Researcher: A lysine on one of the target's loops stands out, with two aspartates of the starting nanobody paired against it. The target is a chaperone DnaJ C-terminal domain-containing protein from Strongyloidea, possibly just one domain of it.

Target sequence: MFQDKPHKVFKREACDIRYIHRISLRDALCGCTVEVPTLVGPSTTLRLDSVKPNTVRRITGKGLPNPKAPGHYGDLIVQFEVEFPSKPITDPLQRDQLMRILPPLSHA

Starting nanobody: QVQLQESGGGLVQAGGSLRLSCAASGSSFRILETDWDRQAPGKQRELVATILINGTTDYADSVKGRFTISRDNAKNTVYLQMNSLKPEDTAVYYCNADIYRGGYGLDDYWGQGTQVTVSS

Modelled complex:
């Protein structure tokens, strides 16, 4: 059974808030600037040079107030999810270009 | 307290259109994410469309190209424009919002639901 789903993108983790930001493979590889919504005030801008699957960036103090420590806040945890193209790249020219740019499997 | 009120459901023939509304009322709140979910009889609730405070939208594959989520910030109202409706779109539609209320924290709120029935 398959259910179609956009995912909920804000999740509470104690005093922290996790924000799931979907990023295209193109932007993950080439870099981008991301606008991150915050609970209060204007969005925070993050510059990303590259993103690996499930990369996480922590923005301190932008989470929820901590009831056990008045005046203190949790963090906004930005988790990136890389979205691959939904359709395969089948054009031979495009495949050749990708093969020239992208490295083969790394031998750690 | 914050309350969500859905409206705009009804009976429509296949191929027709409806626009659902989800109005938020209350004091001192900020909506980070509004979702439309639907539940057909005997089925699990599914997430259909979402809109974030920054305007980013996303859709379930089954409704992409037919449904559009939008927001009117002045009215604190989120809309779901449903076009090219199919019998399988028949369900109770719920709005769900992640709402931050200063000293009360972040929590999710649900409306009561509005019935959409698509006849063939």
């Amino acid at each position: 059974m398959f259910q179609d789903k956009p995912h909920k993108v804000f999740k509470r983790e104690a005093c922290d808030i996790r924000y799931i930001h979907r990023i295209s493979l193109r932007d993950a590889l080439c870099g981008c600037t991301v606008e991150v919504p915050t609970l209060v005030g204007p969005s925070t801008t993050l510059r990303l040079d590259s993103v690996k699957p499930n990369t996480v960036r922590r923005i301190t103090g932008k989470g929820l107030p901590n009831p056990k420590a008045p005046g203190h806040y949790g963090d906004l945890i930005v988790q990136f999810e890389v979205e691959f193209p939904s359709k395969p790249i089948t054009d031979p020219l495009q495949r050749d270009q990708l093969m020239r740019i992208l490295p083969p499997l790394s031998h750690a | 307290q914050v309350q969500l009120q859905e409206s705009g459901g009804g009976l429509v023939q296949a191929g027709g259109s409806l626009r659902l509304s989800c109005a938020a009322s209350g004091s001192s709140f900020r909506i980070l994410e509004t979702d439309w979910d639907r539940q057909a009889p005997g089925k699990q609730r599914e997430l259909v469309a979402t809109i974030l405070i920054n305007g980013t939208t996303d859709y379930a594959d089954s409704v992409k190209g037919r449904f559009t989520i939008s927001r009117d910030n002045a009215k604190n109202t989120v809309y779901l424009q449903m076009n090219s409706l199919k019998p399988e779109d028949t369900a109770v539609y719920y709005c769900n919002a992640d709402i931050y209320r200063g000293g009360y924290g972040l929590d999710d709120y649900w409306g009561q639901g509005t019935q959409v029935t698509v006849s063939s």

Modeller: That is the target's Lys8, with each chain numbered sequentially rather than by an antibody scheme. All structures and binding changes here are predictions, not laboratory measurements. Each candidate carries swaps in the template, meaning the best binder design so far.

Researcher: What does E33P+Y59R do, in CDR1 and CDR2?

Modeller: The predicted effect is negative. Binder Glu33 lies against target Lys8 and Phe10 and hydrogen-bonds to the backbone of Val9 and Phe10, while Tyr59 only grazes target Pro6. The candidate cannot be placed reliably. Proline may forfeit those bonds, but neither swap is isolated.

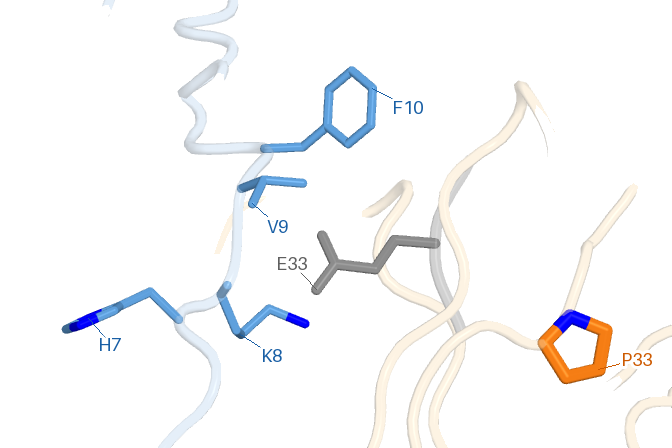
E33P overlaid on the template's pose, with the old side chain gray, the new one orange, and target His7, Lys8, Val9 and Phe10 blue. Each close-up shows one of several predicted models, with close polar atoms joined by dashes; some don't hold up in repeat predictions, and the text doesn't count them.

Researcher: And N54D+L106K, in CDR2 and CDR3?

Modeller: It is computed to be unfavorable. Asn54 skims target Tyr19, Glu35 and Pro37, and Leu106 rests on target Ile17 and Leu64. The new contacts are uncertain, though charge could suit either spot poorly.

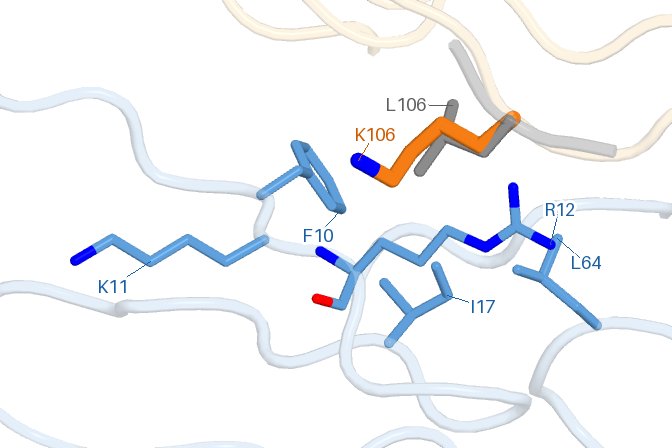
L106K overlaid on the template's pose, near target Arg12, Ile17 and Leu64.

Researcher: What about L52W, in CDR2?

Modeller: Its predicted effect is negative. Leu52 fits against target Val9 and Tyr19. Tryptophan may be too bulky there, although no dependable pose shows it.

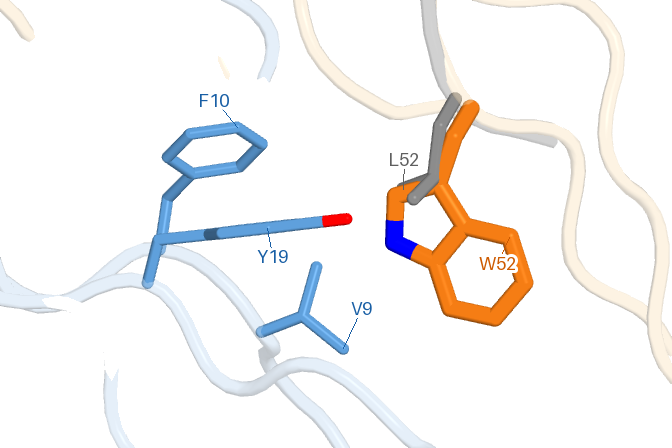
L52W beside target Val9, Phe10 and Tyr19.

Researcher: How does D98E fare, in CDR3?

Modeller: Predicted binding is about the same, so the template stays. Asp98 forms a salt bridge with target Lys8. Glutamate keeps the charge, but its placement is unresolved.

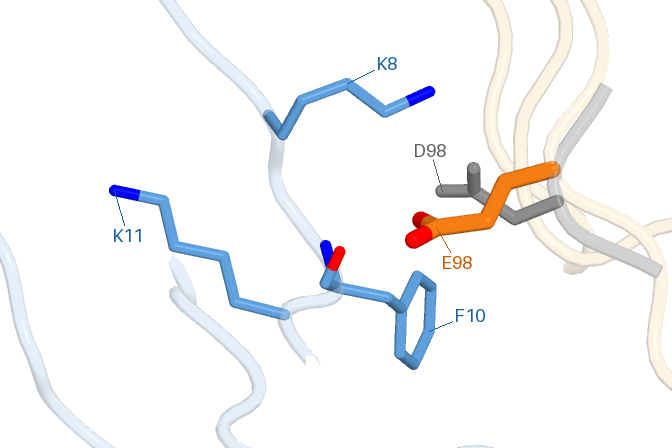
D98E beside target Lys8, Phe10 and Lys11.

Researcher: And L32F, in CDR1?

Modeller: That swap is computed to be unfavorable. Leu32 nestles against target Phe10 and Leu39. The candidate's pose is uncertain; perhaps a rigid ring fits less well than leucine's branched chain.

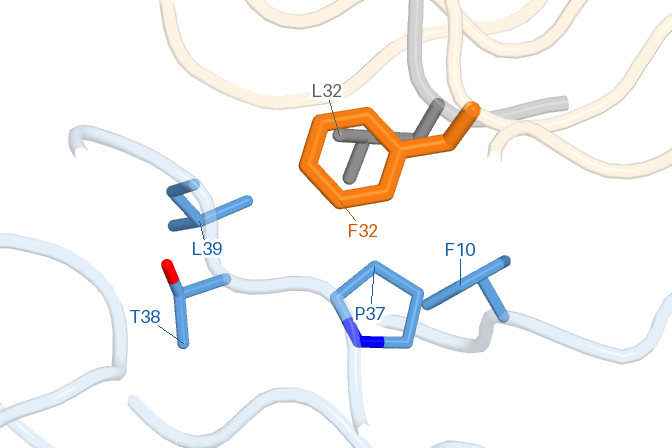
L32F beside target Phe10, Pro37, Thr38 and Leu39.

Researcher: What comes of D35E+L106N, in CDR1 and CDR3?

Modeller: The pair has a negative predicted effect. Asp35 pairs with target Lys8, and glutamate lengthens that reach, while asparagine makes Leu106's hydrophobic position polar. Without a reliable pose or separate swaps, either could be responsible.

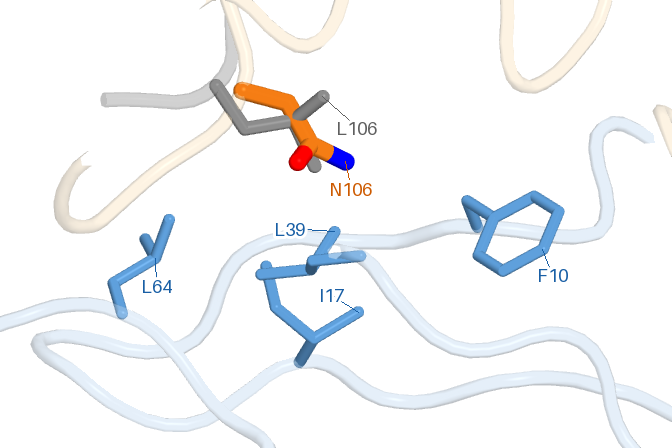
L106N overlaid on the template's pose, near target Phe10, Ile17, Leu39 and Leu64.

Researcher: And L52Y+D98A?

Modeller: This is computed to be unfavorable, and the binding geometry is unclear. A larger ring replaces the leucine beside target Val9 and Tyr19, and alanine cannot form a salt bridge with target Lys8. Crowding would agree with L52W, but remains an inference.

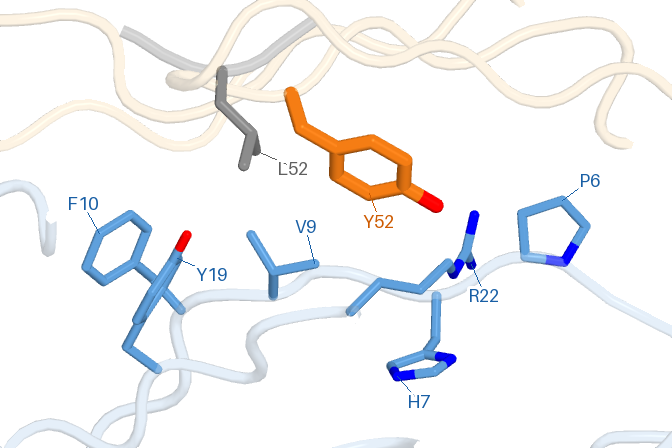
L52Y near target Val9, Phe10, Tyr19 and Arg22.

Researcher: What does D58L do, in CDR2?

Modeller: The predicted effect is roughly neutral, and the swap is not kept. Asp58 touches target Pro6 and forms a salt bridge with Arg22. Leucine might offset the lost charge through nonpolar contact, though no firm pose supports that.

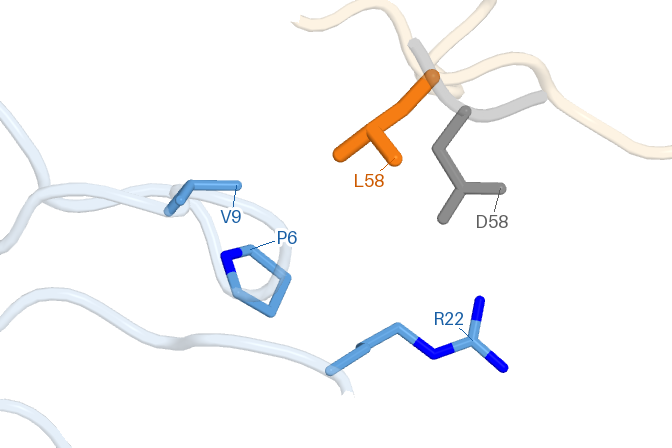
D58L beside target Pro6, Val9 and Arg22.

Researcher: What about E33Q?

Modeller: It is computed to be favorable and becomes the template. Gln33 still lies against target Lys8 and Phe10, but its hydrogen bonds reach the backbone of His7 and Val9 instead of Val9 and Phe10. Binder Asp35 and Asp98 also gain packing against that lysine. An amide can donate hydrogen bonds as well as accept them, which probably suits this stretch of backbone.

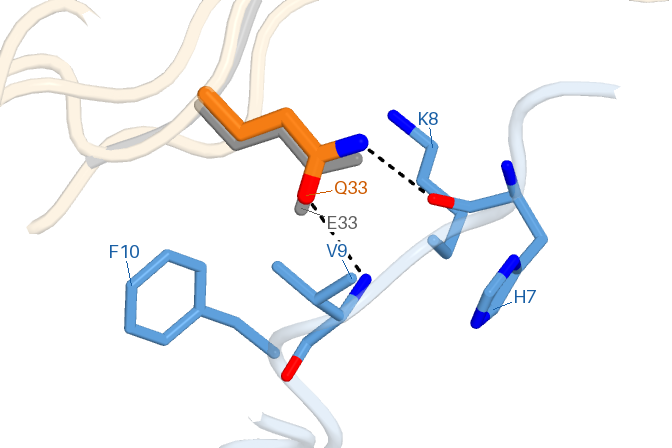
E33Q beside target His7, Lys8, Val9 and Phe10.

Researcher: How does Y100D fare, in CDR3?

Modeller: The predicted effect is strongly negative. Tyr100 covers target Leu39, Val40 and Leu64. The candidate has no trustworthy pose, but a short, charged side chain is presumably a poor cover for that hydrophobic patch.

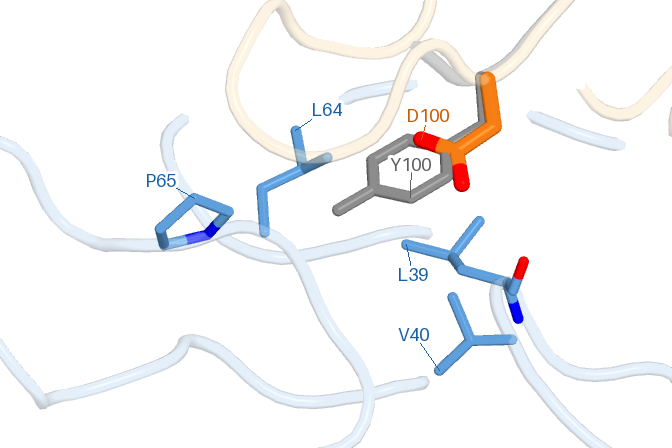
Y100D overlaid on the template's pose, near target Leu39, Val40 and Leu64.

Researcher: And N96H+Y100V, both in CDR3?

Modeller: Together they are computed to be highly unfavorable. Asn96 hydrogen-bonds to target Lys8, and the replacements' contacts are unresolved. Valine is hydrophobic but may lack tyrosine's reach across the patch; histidine could also contribute.

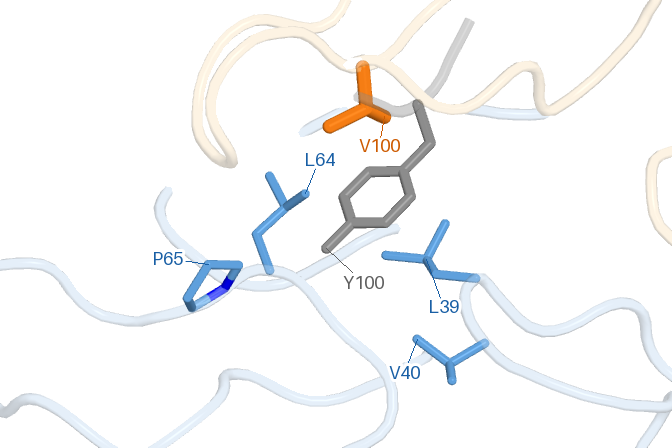
Y100V beside target Leu39, Val40, Leu64 and Pro65.

Researcher: What comes of N54M?

Modeller: The predicted effect is positive, and Met54 joins the template. Where asparagine hardly reaches the surface, methionine settles against target Glu35, Pro37 and Ser43. That longer, flexible chain seems to outweigh packing lost elsewhere: binder Gln33, Asp35 and Leu47 against target Phe10, Lys8 and Pro6, respectively.

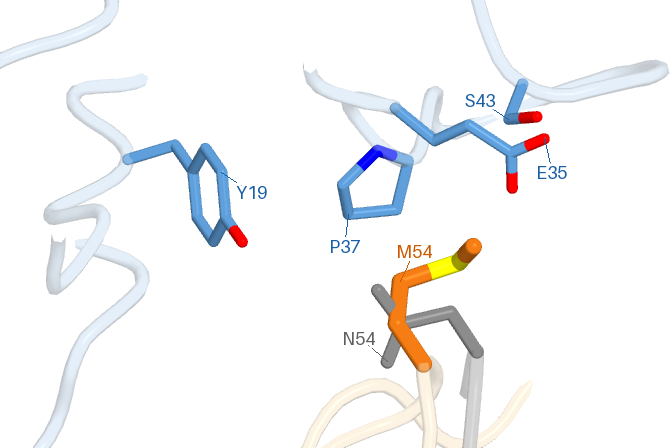
N54M beside target Tyr19, Glu35, Pro37 and Ser43.

Researcher: And R30I+M54R, in CDR1 and CDR2?

Modeller: That candidate is computed to be very unfavorable. Arg30 hydrogen-bonds to the backbone of target Thr38 and Gly41 and leans on Leu39 and Val40. Isoleucine's side chain cannot make such bonds, and arginine adds charge where Met54 meets target Pro37. With the pose uncertain, either may matter.

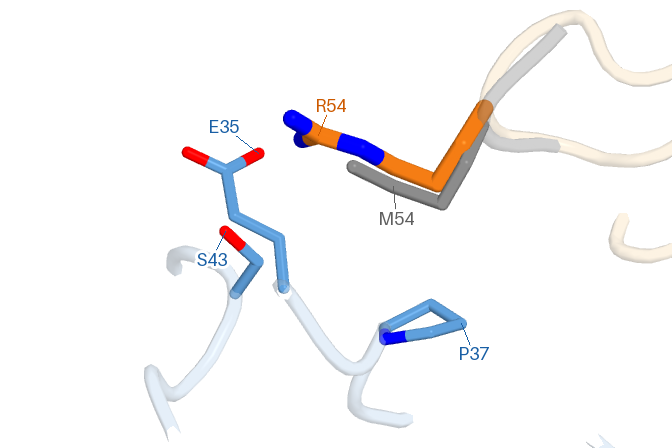
M54R overlaid on the template's pose, near target Glu35, Pro37 and Ser43.

Researcher: What does D58S do?

Modeller: It has a negative predicted effect. The salt bridge to target Arg22 disappears, and serine finds no consistent contact. Unlike leucine on the earlier template, it may be too small and polar to compensate.

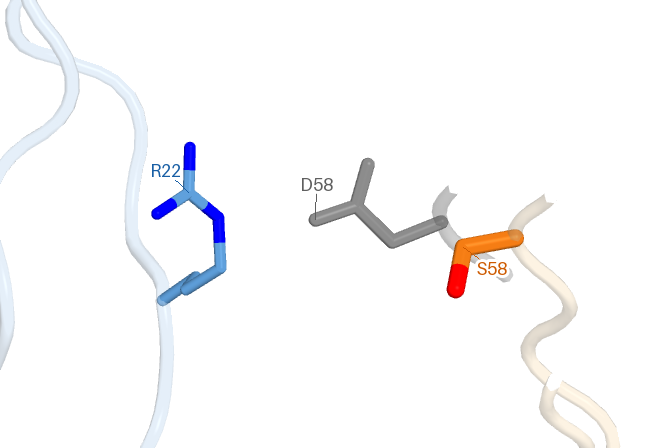
D58S beside target Arg22.

Researcher: What about D35M+D98V?

Modeller: The pair is computed to be favorable and is carried forward. Both salt bridges to target Lys8 go, and Met35 and Val98 sit against that lysine, plausibly along its hydrocarbon stem. The pose shifts: binder Gln33 and Leu47 regain target Phe10 and Pro6, and Met54 trades target Glu35 for Tyr19. Meanwhile, Leu32 leaves target Leu39 and binder Asn96 loses its hydrogen bond to the lysine. Neither swap can take the credit alone.

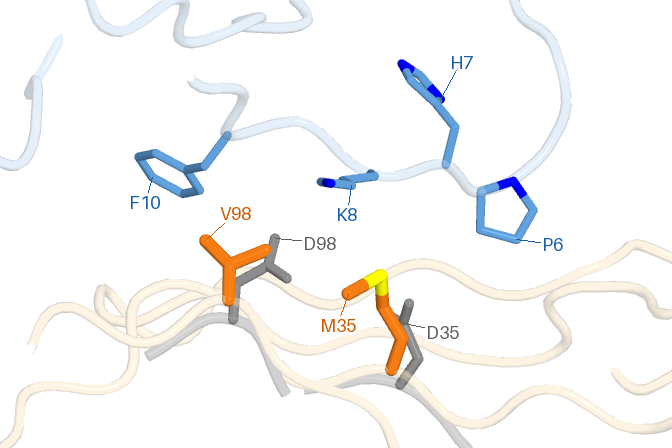
D35M+D98V beside target Pro6, His7, Lys8 and Phe10.

Researcher: And M54N, restoring the starting residue?

Modeller: Here the predicted effect is negative. Asparagine keeps target Pro37 but loses Tyr19, and binder Tyr104 loses its packing with target Arg12 and Ala14, plus its hydrogen bond to the latter. Methionine may therefore help seat the wider interface.

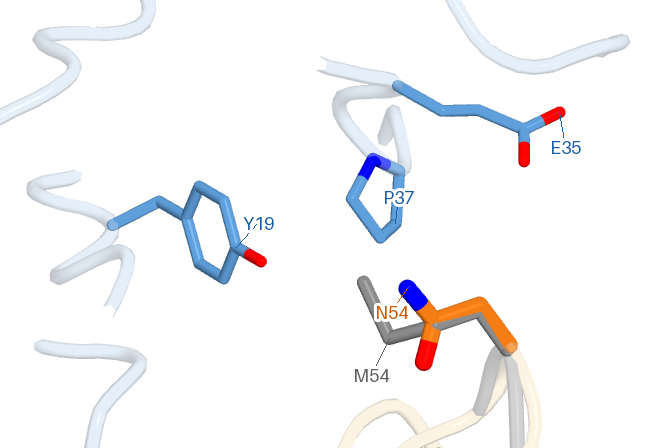
M54N beside target Tyr19, Glu35 and Pro37.

Researcher: How does Y104F fare, in CDR3?

Modeller: Computed binding is essentially unchanged, so tyrosine stays. Either ring contacts target Arg12, Ala14, Cys15, Leu64 and Pro67. The hydrogen bond to Ala14's backbone goes, while phenylalanine's own backbone bonds to Arg12. The ring appears more important than the hydroxyl.

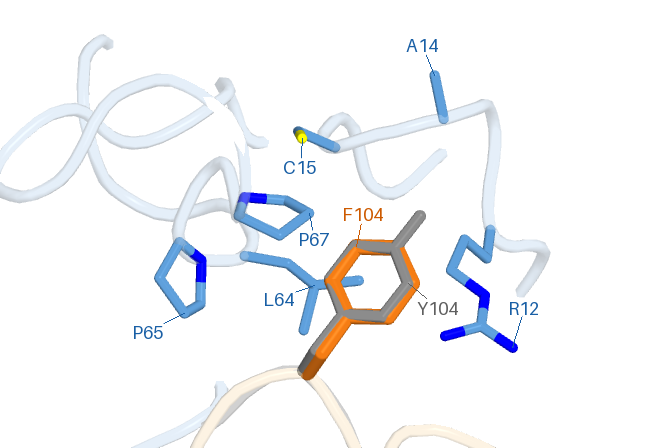
Y104F among target Arg12, Ala14, Cys15, Leu64 and Pro67.

Researcher: And L32N?

Modeller: It is computed to be strongly unfavorable. Leu32 rests on target Phe10, and the candidate cannot be positioned with confidence. A polar amide likely makes a poor partner for that ring.

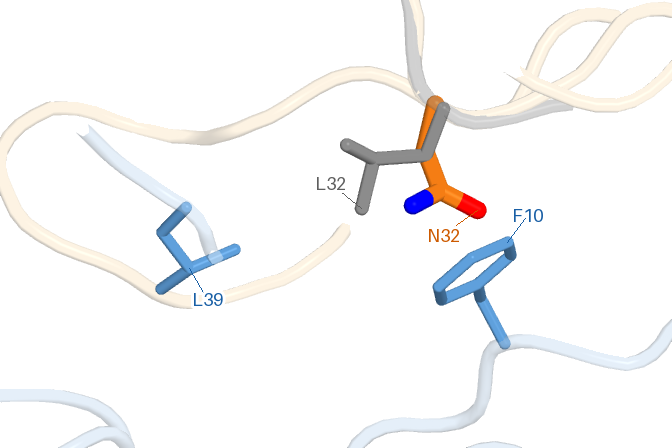
L32N overlaid on the template's pose, near target Phe10 and Leu39.

Researcher: Which design is best overall?

Modeller: The one carrying E33Q+D35M+N54M+D98V. It is computed to be far more favorable than the start, with a confidently predicted interface.

Its sequence: QVQLQESGGGLVQAGGSLRLSCAASGSSFRILQTMWDRQAPGKQRELVATILIMGTTDYADSVKGRFTISRDNAKNTVYLQMNSLKPEDTAVYYCNAVIYRGGYGLDDYWGQGTQVTVSS

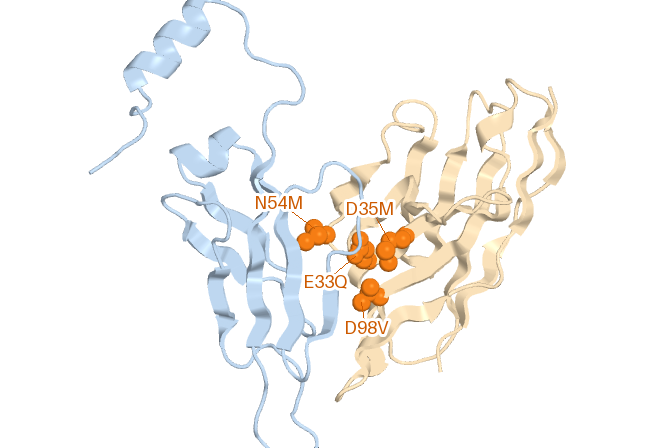
The final complex, with the target pale blue, the binder pale orange, and side chains differing from the start as orange spheres.

Researcher: So what does this target want from a binder?

Modeller: Around target Lys8, the predictions favor glutamine at binder position 33 for backbone hydrogen bonds, and methionine with valine at 35 and 98 for nonpolar packing. Charge pairing still features: in the final model, binder Asp108, Asp107 and Asp58 meet target Lys8, Arg12 and Arg22, respectively.

They also favor hydrophobic side chains of suitable size: Leu32 on target Phe10, Leu52 on target Val9, Met54 across target Tyr19 and Pro37, Tyr100 over target Leu39 and Leu64, and an aromatic ring at 104. Binder Arg30, which bonds to target backbone, and Leu106, against target Ile17 and Leu64, look worth keeping, though that evidence comes from paired swaps.

The predictions argue against small polar residues at binder positions 32, 54 and 100, bulky rings at 32 and 52, and serine at 58, where the salt bridge goes with no contact to replace it.